# Recognizing a Strand and Its Neighboring Loops with a Helical Minibinder

An exposed strand bordered by glycine-containing loops poses a mixed chemical problem. Its hydrophobic side chains invite burial, yet the charged groups and backbone amides among them are costly to strip of water. A helical binder faced such a surface on the bifunctional adenosylcobinamide kinase/adenosylcobinamide-phosphate guanylyltransferase of Eubacteriales.

Target sequence: MILIIGGAYQGKLAFAKEKFNVNDKNIFFCNDESINIDFDKKIIANIDKFILAMLKNNIEPIIYIKDNIDKFKNKIITCEDISCGIVPIDYEMRMLRESIGHCLSILSKNSDKVVRLFCGIPMELK

Starting binder, 66 residues: SVEEMKETLRRFLKKNGYSLKGFLKLKKKILKNLEAKKPKISEEEWKEEKRETKEILRDNEEDFKQ

Structure prediction before any mutation:
């Protein structure tokens, strides 16, 4: 499993596609209105949106990821880093940040490679 | 968070054997990429990202001076 973390517009997906030579048809885009992931795809993009969707449906994202960690094996996962905020955040946004942090900890522990993009610079952490 | 990124960058620089000269080249590239992002986000978001980025870079530069 490979985990790619970075802020919006940091080129996470472009980096993943180019580095690992993945066709656009092999990308699943998470969104905040669906709790389904197409695990036949190689890249699972925007896992932060999936986590939000699970919270909206009263499903514990941390438990789901732990119980389904085998489904993420050999996948490339992108996550937006929303911990860099400039505006006071309400309770729901604080819950989302905390949930994303815990999920990233689990995913990172199960990843062979972790890359964090900083102003477009890929920094391999693991 | 800014503190996490300071530590992340510090470990990255050490892992890759950056000298001060090498860091200053990387800093230039980071700041250039930040400027290129300006038209893609709100002015308020860009000001905050600029402030945070400069703080992260300054903290890491000070480590080389010690």
């Amino acid at each position: 499993m490979i985990l790619i973390i970075g802020g919006a517009y940091q080129g996470k997906l472009a980096f993943a596609k180019e580095k690992f030579n993945v066709n656009d048809k092999n990308i699943f885009f998470c969104n905040d209105e669906s709790i389904n992931i197409d695990f036949d795809k190689k890249i699972i993009a925007n896992i932060d949106k999936f986590i939000l969707a699970m919270l909206k449906n009263n499903i514990e994202p941390i438990i789901y990821i732990k119980d389904n960690i085998d489904k993420f094996k050999n996948k490339i996962i992108t996550c937006e880093d929303i911990s860099c905020g400039i505006v006071p955040i309400d309770y729901e946004m604080r819950m989302l940040r905390e949930s994303i942090g815990h999920c990233l900890s689990i995913l990172s522990k199960n990843s062979d490679k972790v890359v964090r993009l900083f102003c477009g610079i890929p920094m391999e952490l693991k | 968070s800014v503190e996490e990124m300071k530590e992340t960058l510090r470990r990255f620089l050490k892992k890759n054997g950056y000298s001060l000269k090498g860091f200053l080249k990387l800093k230039k590239k980071i700041l250039k990429n930040l400027e290129a992002k300006k038209p893609k986000i709100s002015e308020e978001e860009w000001k905050e990202e600029k402030r945070e980025t400069k703080e992260i870079l300054r903290d890491n530069e000070e480590d080389f001076k010690q």

No binder here was made or assayed; all structures and binding effects were computed.

In the starting model, the binder's three helices surrounded target Phe118, Ile121 and Met123 and reached the loop bearing Tyr9 and Gln10. Every swap below was made in the binder, and each mutant was compared with the baseline, the best design up to that point.

## T8E+N33W

T8E+N33W was a predicted gain for binding. On helix 1, Thr8 had only grazed the target, whereas Glu8 lay against target Arg116 and Leu125 and formed a salt bridge with the arginine. On helix 2, Asn33 had hydrogen-bonded to the target's Cys119 backbone. Trp33 traded that bond for broad contact with Tyr9, Gln10, Cys119 and Gly120, spanning two loops. Binder Leu9 also met target Met123. Either swap could have supplied the gain, and both entered the baseline.

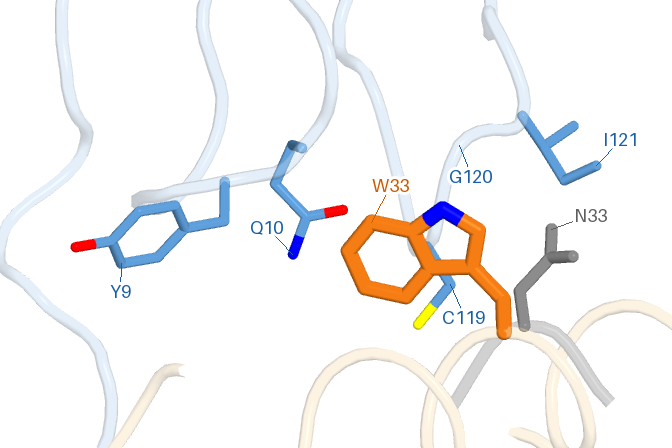
N33W beside target Tyr9, Gln10, Cys119 and Gly120, with the old side chain gray, the new one orange and target residues blue. Here and below, any dashes link polar atoms that lie close in one sampled model; the text goes by what most predictions agree on, which may be fewer bonds.

## E8K+F12Y+K40S+E48K

The predicted interaction with the target suffered greatly in the E8K+F12Y+K40S+E48K mutant. No reliable binding pose emerged. Lys8 replaced the partner of target Arg116 with a like charge, a plausible cause. However, the swaps also added a hydroxyl to the ring touching target Ile121 and Met123, shortened a residue resting on Tyr9, and reversed a charge near Gly85.

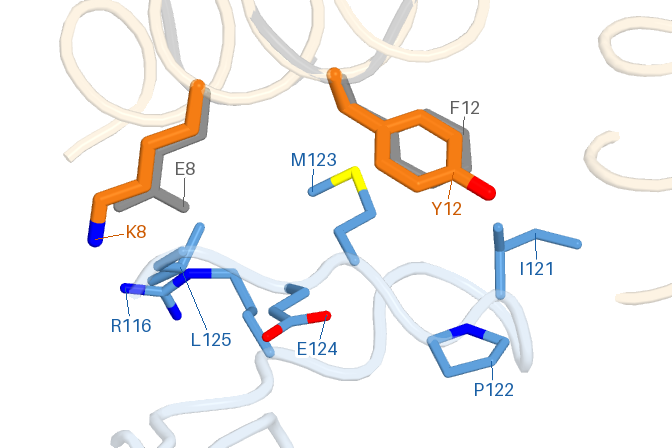
E8K and F12Y laid onto the earlier pose, near target Arg116, Ile121, Met123 and Leu125.

## E49Q

With E49Q, the modelled association seemed to hold. Glu49, on helix 3, had hydrogen-bonded to target Gln10, while the neutral Gln49 found no steady partner. Binder Leu9 lost target Met123 and binder Lys37 lost its bond to the Ala8 backbone, but binder Pro39 reached Tyr9, perhaps in compensation. The baseline was retained.

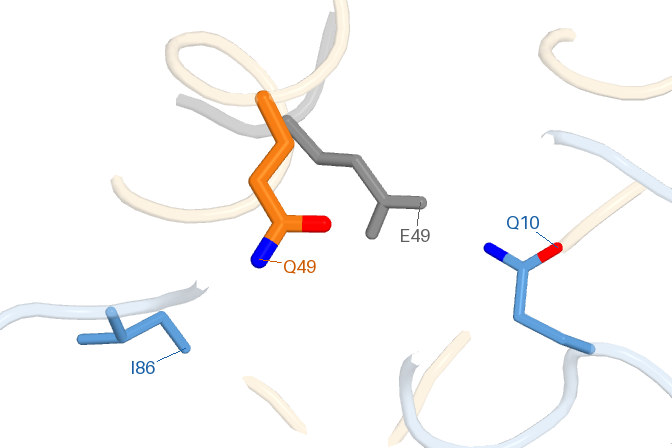
E49Q with target Gln10 and Ile86.

## W33L

Carrying W33L, the predicted complex appeared less stable than the baseline. The mutant could not be placed with confidence. Leucine is hydrophobic but lacks the wide, flat indole that had bridged the target's Tyr9 and Cys119 loops, so shape and reach probably mattered here. Trp33 stayed.

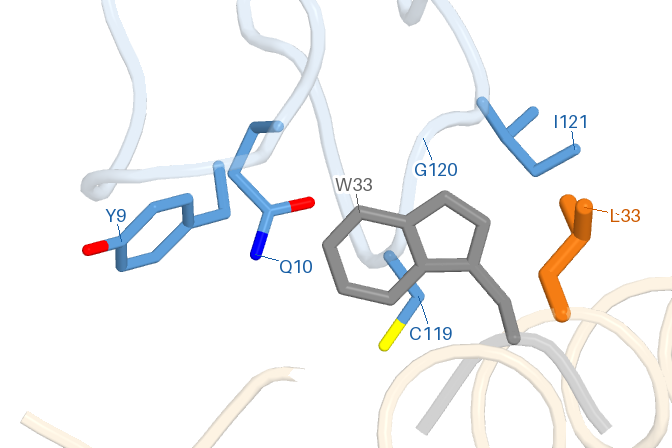
W33L beside target Tyr9, Gln10, Cys119 and Gly120.

## W33I+K37G

The W33I+K37G mutant was predicted to bind far more loosely. Its position on the target was left uncertain. Isoleucine again removed the indole, while glycine removed the Lys37 side chain, which had lain on target Tyr9 and bonded to the Ala8 backbone. Glycine also tends to destabilize helices, so several causes were possible.

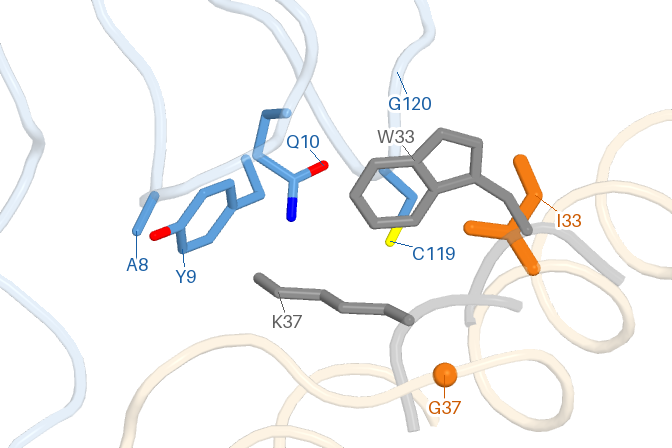
W33I and K37G near target Ala8, Tyr9, Gln10 and Cys119.

## L9G+E48S

L9G+E48S was a large loss for predicted binding. No dependable complex was obtained. Binder Leu9 had covered target Met123, whereas Glu48 had merely brushed Gly85. Losing a hydrophobic side chain and loosening helix 1 seemed the likelier explanation, although neither swap was examined alone.

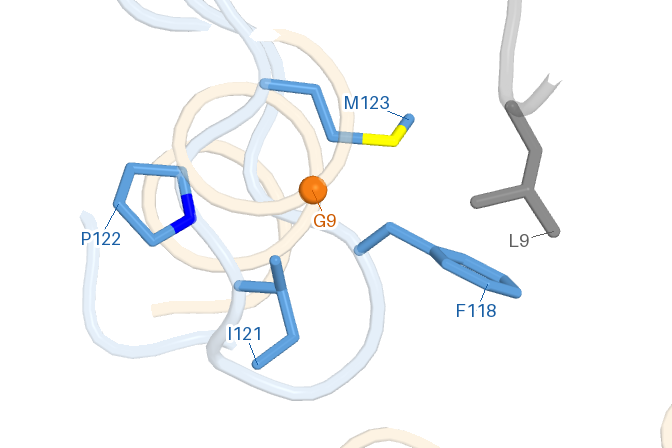
L9G laid onto the earlier pose, near target Phe118, Ile121 and Met123.

## F12R

The computed interaction suffered severely with F12R. The ring of Phe12, on helix 1, had rested on target Ile121 and Met123, and the mutant had no well-defined pose. A long, charged side chain was presumably a poor substitute for a compact ring on this nonpolar patch.

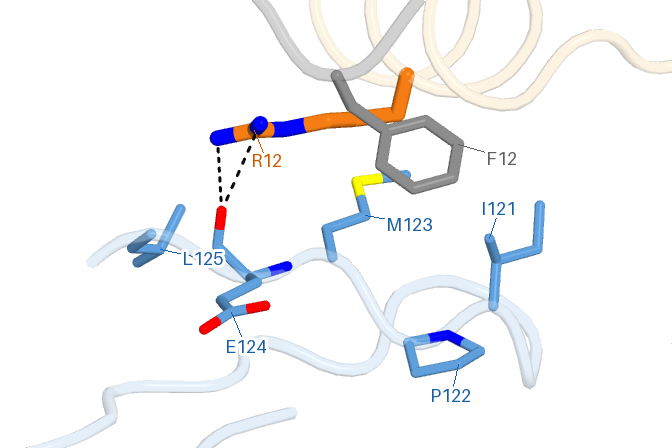
F12R near target Ile121, Pro122 and Met123.

## I56L

With I56L, the modelled association seemed to deteriorate. Both isomers touched target Phe118 from helix 3, but the mutant lost the hydrogen bond from binder Glu49 to target Gln10. Moving the side-chain branch may have nudged the helix, although the contacts did not establish this. Ile56 was kept.

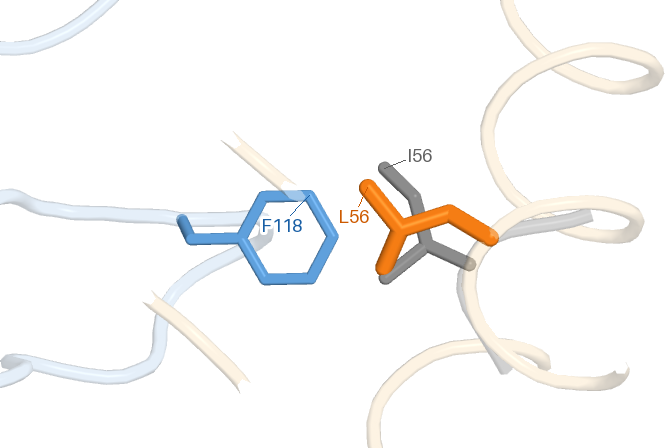
I56L against target Phe118.

## L34V

Carrying L34V, the predicted complex appeared more stable than the baseline. Leu34, on helix 2, had pressed on target Cys119, which the shorter valine scarcely reached. Reduced contact did not itself explain the gain, though less bulk may have let neighboring Trp33 settle more closely. Val34 joined the baseline.

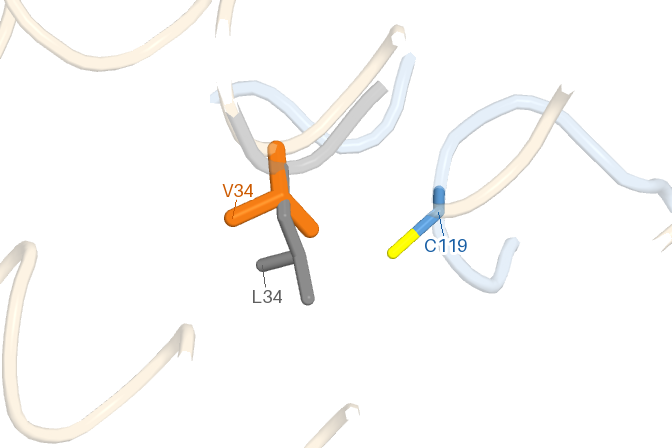
L34V beside target Cys119.

## T53F

The T53F mutant was expected to bind much more weakly. Thr53, on helix 3, had lightly touched target Phe118 and Cys119. Phe53 made fuller contact with Cys119, but binder Trp33 lost both its contact with target Gly11 and a hydrogen bond to the Tyr9 backbone, present in the current baseline. The bond from binder Lys37 to Ala8 also disappeared. The added ring probably wedged the binder away from that loop.

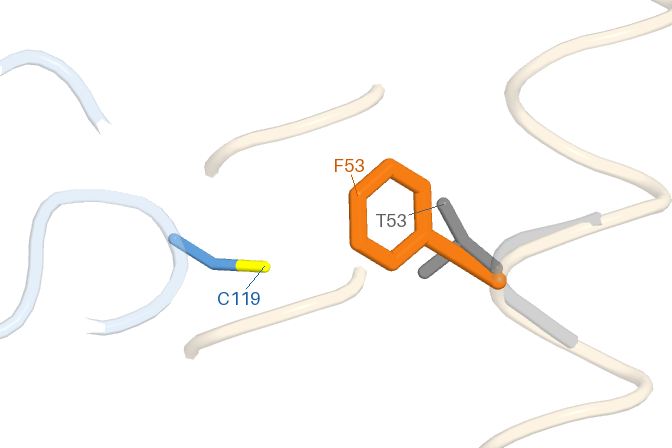
T53F beside target Cys119, with the old binder laid onto the new pose.

## F12H

F12H came out as a gain for predicted binding. His12 touched target Ile121 and Met123 just as Phe12 had, so the contacts did not account for the difference. Unlike arginine, histidine preserved a compact ring, and its greater polarity may have suited a partly exposed position. His12 was carried forward.

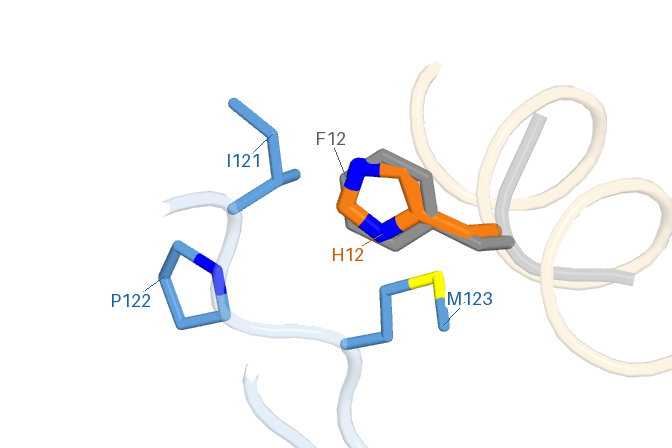
F12H against target Ile121, Pro122 and Met123.

## E49Q on the His12 baseline

The predicted interaction suffered when E49Q was made in this baseline. The bonds from binder position 49 to target Gln10 and from binder Lys37 to Ala8 again vanished. This time His12 also slipped off target Ile121, and a new contact between binder Lys38 and target Tyr9 apparently did not compensate. A swap that had been neutral thus carried a cost in another background.

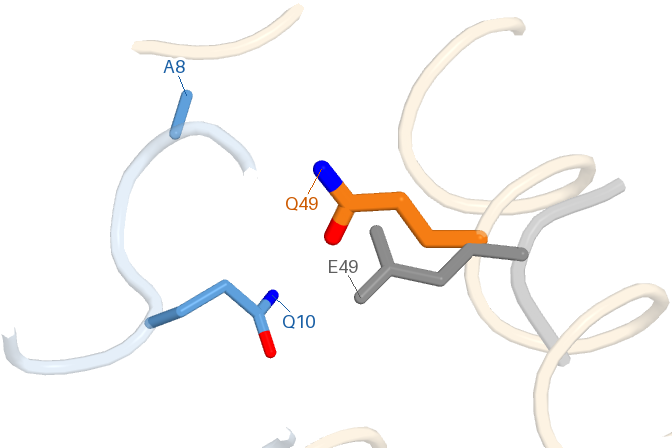
E49Q with target Ala8 and Gln10.

## E8R+L9I+K15R+L26I

With E8R+L9I+K15R+L26I, the modelled association seemed to deteriorate sharply. No credible pose remained. Arg8, like Lys8 earlier, would have confronted target Arg116 with a positive charge. The isoleucines reshaped side chains lying on target Met123 and Ile121, and Arg15 replaced a lysine paired with Glu124. Repulsion was a reasonable suspect, but the swaps could not be separated.

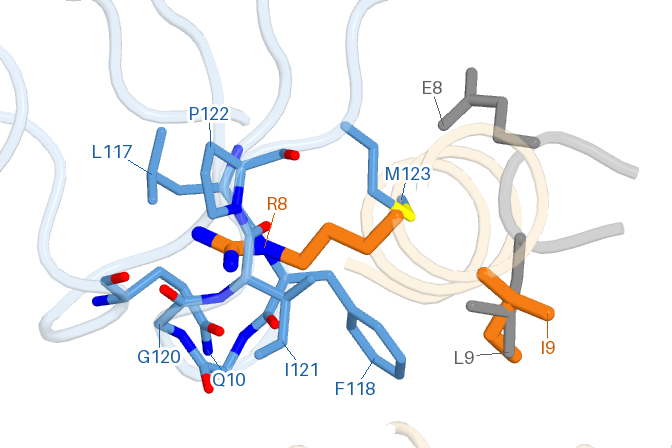
E8R and L9I laid onto the earlier pose, near target Phe118, Ile121 and Met123.

## K21E

Carrying K21E, the predicted complex appeared as stable as the baseline. Neither residue at this helix 2 position made steady contact with the target, which probably explained why a charge reversal was tolerated. The swap was not adopted.

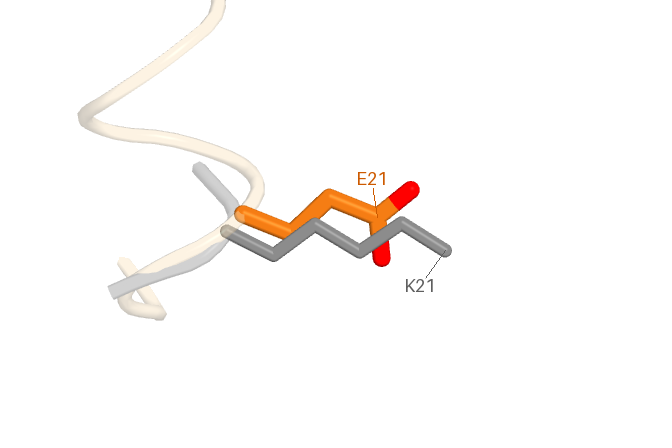
K21E, with no target residue close enough to be drawn.

## W46Y+E49Q

The W46Y+E49Q mutant was predicted to bind more loosely. Neither aromatic residue at position 46, on helix 3, engaged the target steadily, and Gln49 only skimmed target Gln10 where Glu49 had bonded to it. Since E49Q alone had already been unfavorable in this baseline, the loss needed no contribution from W46Y.

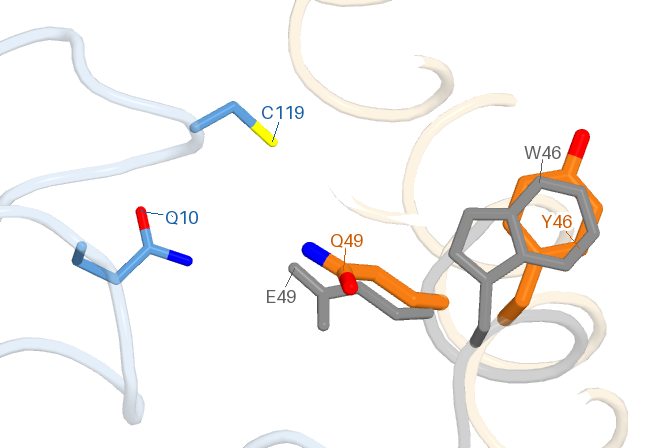
W46Y and E49Q with target Gln10 and Cys119.

## M5I+K37M+E49Q+D63E

M5I+K37M+E49Q+D63E amounted to a predicted gain for binding. On helix 1, Ile5 kept methionine's contacts with target Arg116 and Phe118. Met37 stayed on target Tyr9 but gave up lysine's bond to Ala8, Gln49 lost the bond to Gln10, and Glu63 had no steady target partner. Binder Lys29 gained contact with target Ile121 as His12 lost it.

E49Q alone had twice broken the Lys37 bond, so an uncharged methionine may have been the better neighbor for Tyr9 in that setting. No swap could be credited individually, and all four entered the baseline.

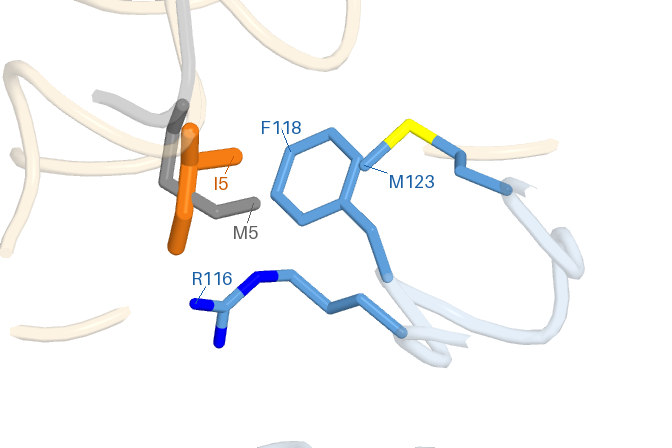
M5I beside target Arg116, Phe118 and Met123.

## M37F+T53L

The computed interaction suffered heavily in the M37F+T53L mutant. Its binding mode could not be defined. Phe37 put a rigid ring where flexible methionine had met target Tyr9, and Leu53 enlarged a residue already against Phe118. Crowding at position 53 would have agreed with T53F, although Phe37 may also have contributed.

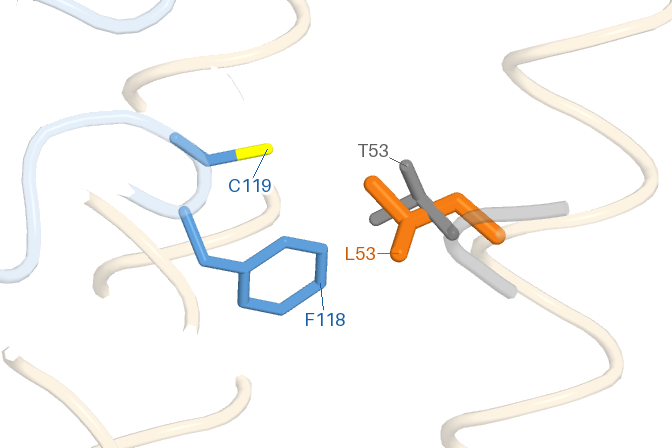
T53L laid onto the earlier pose, near target Phe118 and Cys119.

## I5M+K15W+M37K+R51Q

With I5M+K15W+M37K+R51Q, the predicted association seemed to deteriorate greatly. The modelling gave no trustworthy pose. Two swaps restored the original residues facing target Phe118 and Tyr9, recreating the Lys37 and Gln49 pairing that had been unfavorable alongside His12. Trp15 added bulk near target Glu124, while Gln51 replaced an arginine with no steady target contact. The cause remained unresolved, and the baseline stood.

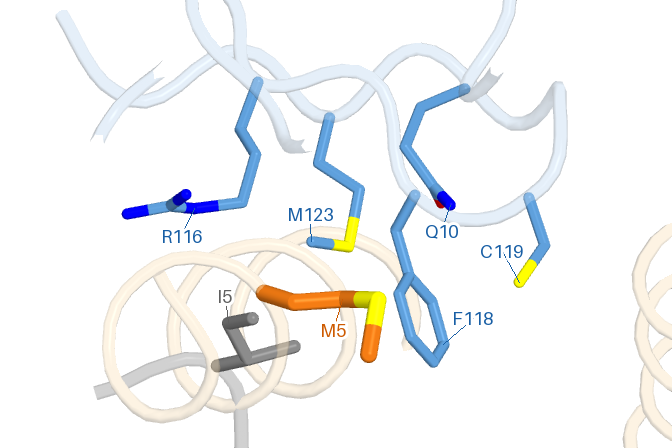
I5M laid onto the earlier pose, near target Arg116, Phe118 and Met123.

## What the target wanted from a binder

The best design combined M5I+T8E+F12H+N33W+L34V+K37M+E49Q+D63E. Its interface was modelled with confidence, and its predicted binding was far better than that of the starting binder.

Final sequence: SVEEIKEELRRHLKKNGYSLKGFLKLKKKILKWVEAMKPKISEEEWKEQKRETKEILRDNEEEFKQ

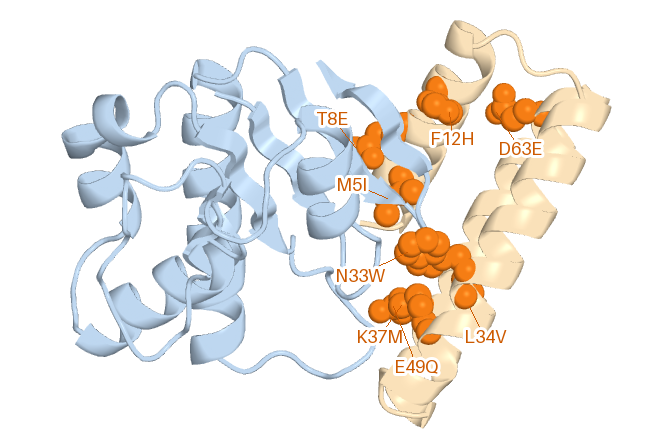
The final complex, with the target pale blue, the binder pale orange and side chains that differ from the start shown as orange spheres.

The predictions favored mostly aliphatic cover for the target's hydrophobic side chains. Binder Ile5, Ile30, Thr53 and Ile56 surrounded target Phe118; Leu26, Lys29 and Ile30 met Ile121; and Leu9 and the compact ring of His12 covered Met123. An acidic residue at binder position 8 complemented target Arg116.

Across the loops, the predictions favored tryptophan at binder position 33, whose indole spanned both and hydrogen-bonded to the Tyr9 backbone, with the smaller valine beside it at 34. Binder Met37, Lys40 and Ile41 enclosed target Tyr9, and Glu48 rested on Ile86. The hydrogen bond to target Gln10 was dispensable in some backgrounds only.

The predictions disfavored arginine at binder position 12, leucine at 33 or 56, and bulk at 53. Positive charge at 8 and glycine at 9 or 37 also looked best avoided, although these appeared only alongside other swaps. Throughout, side-chain shape and fit seemed to count for more than hydrophobicity alone.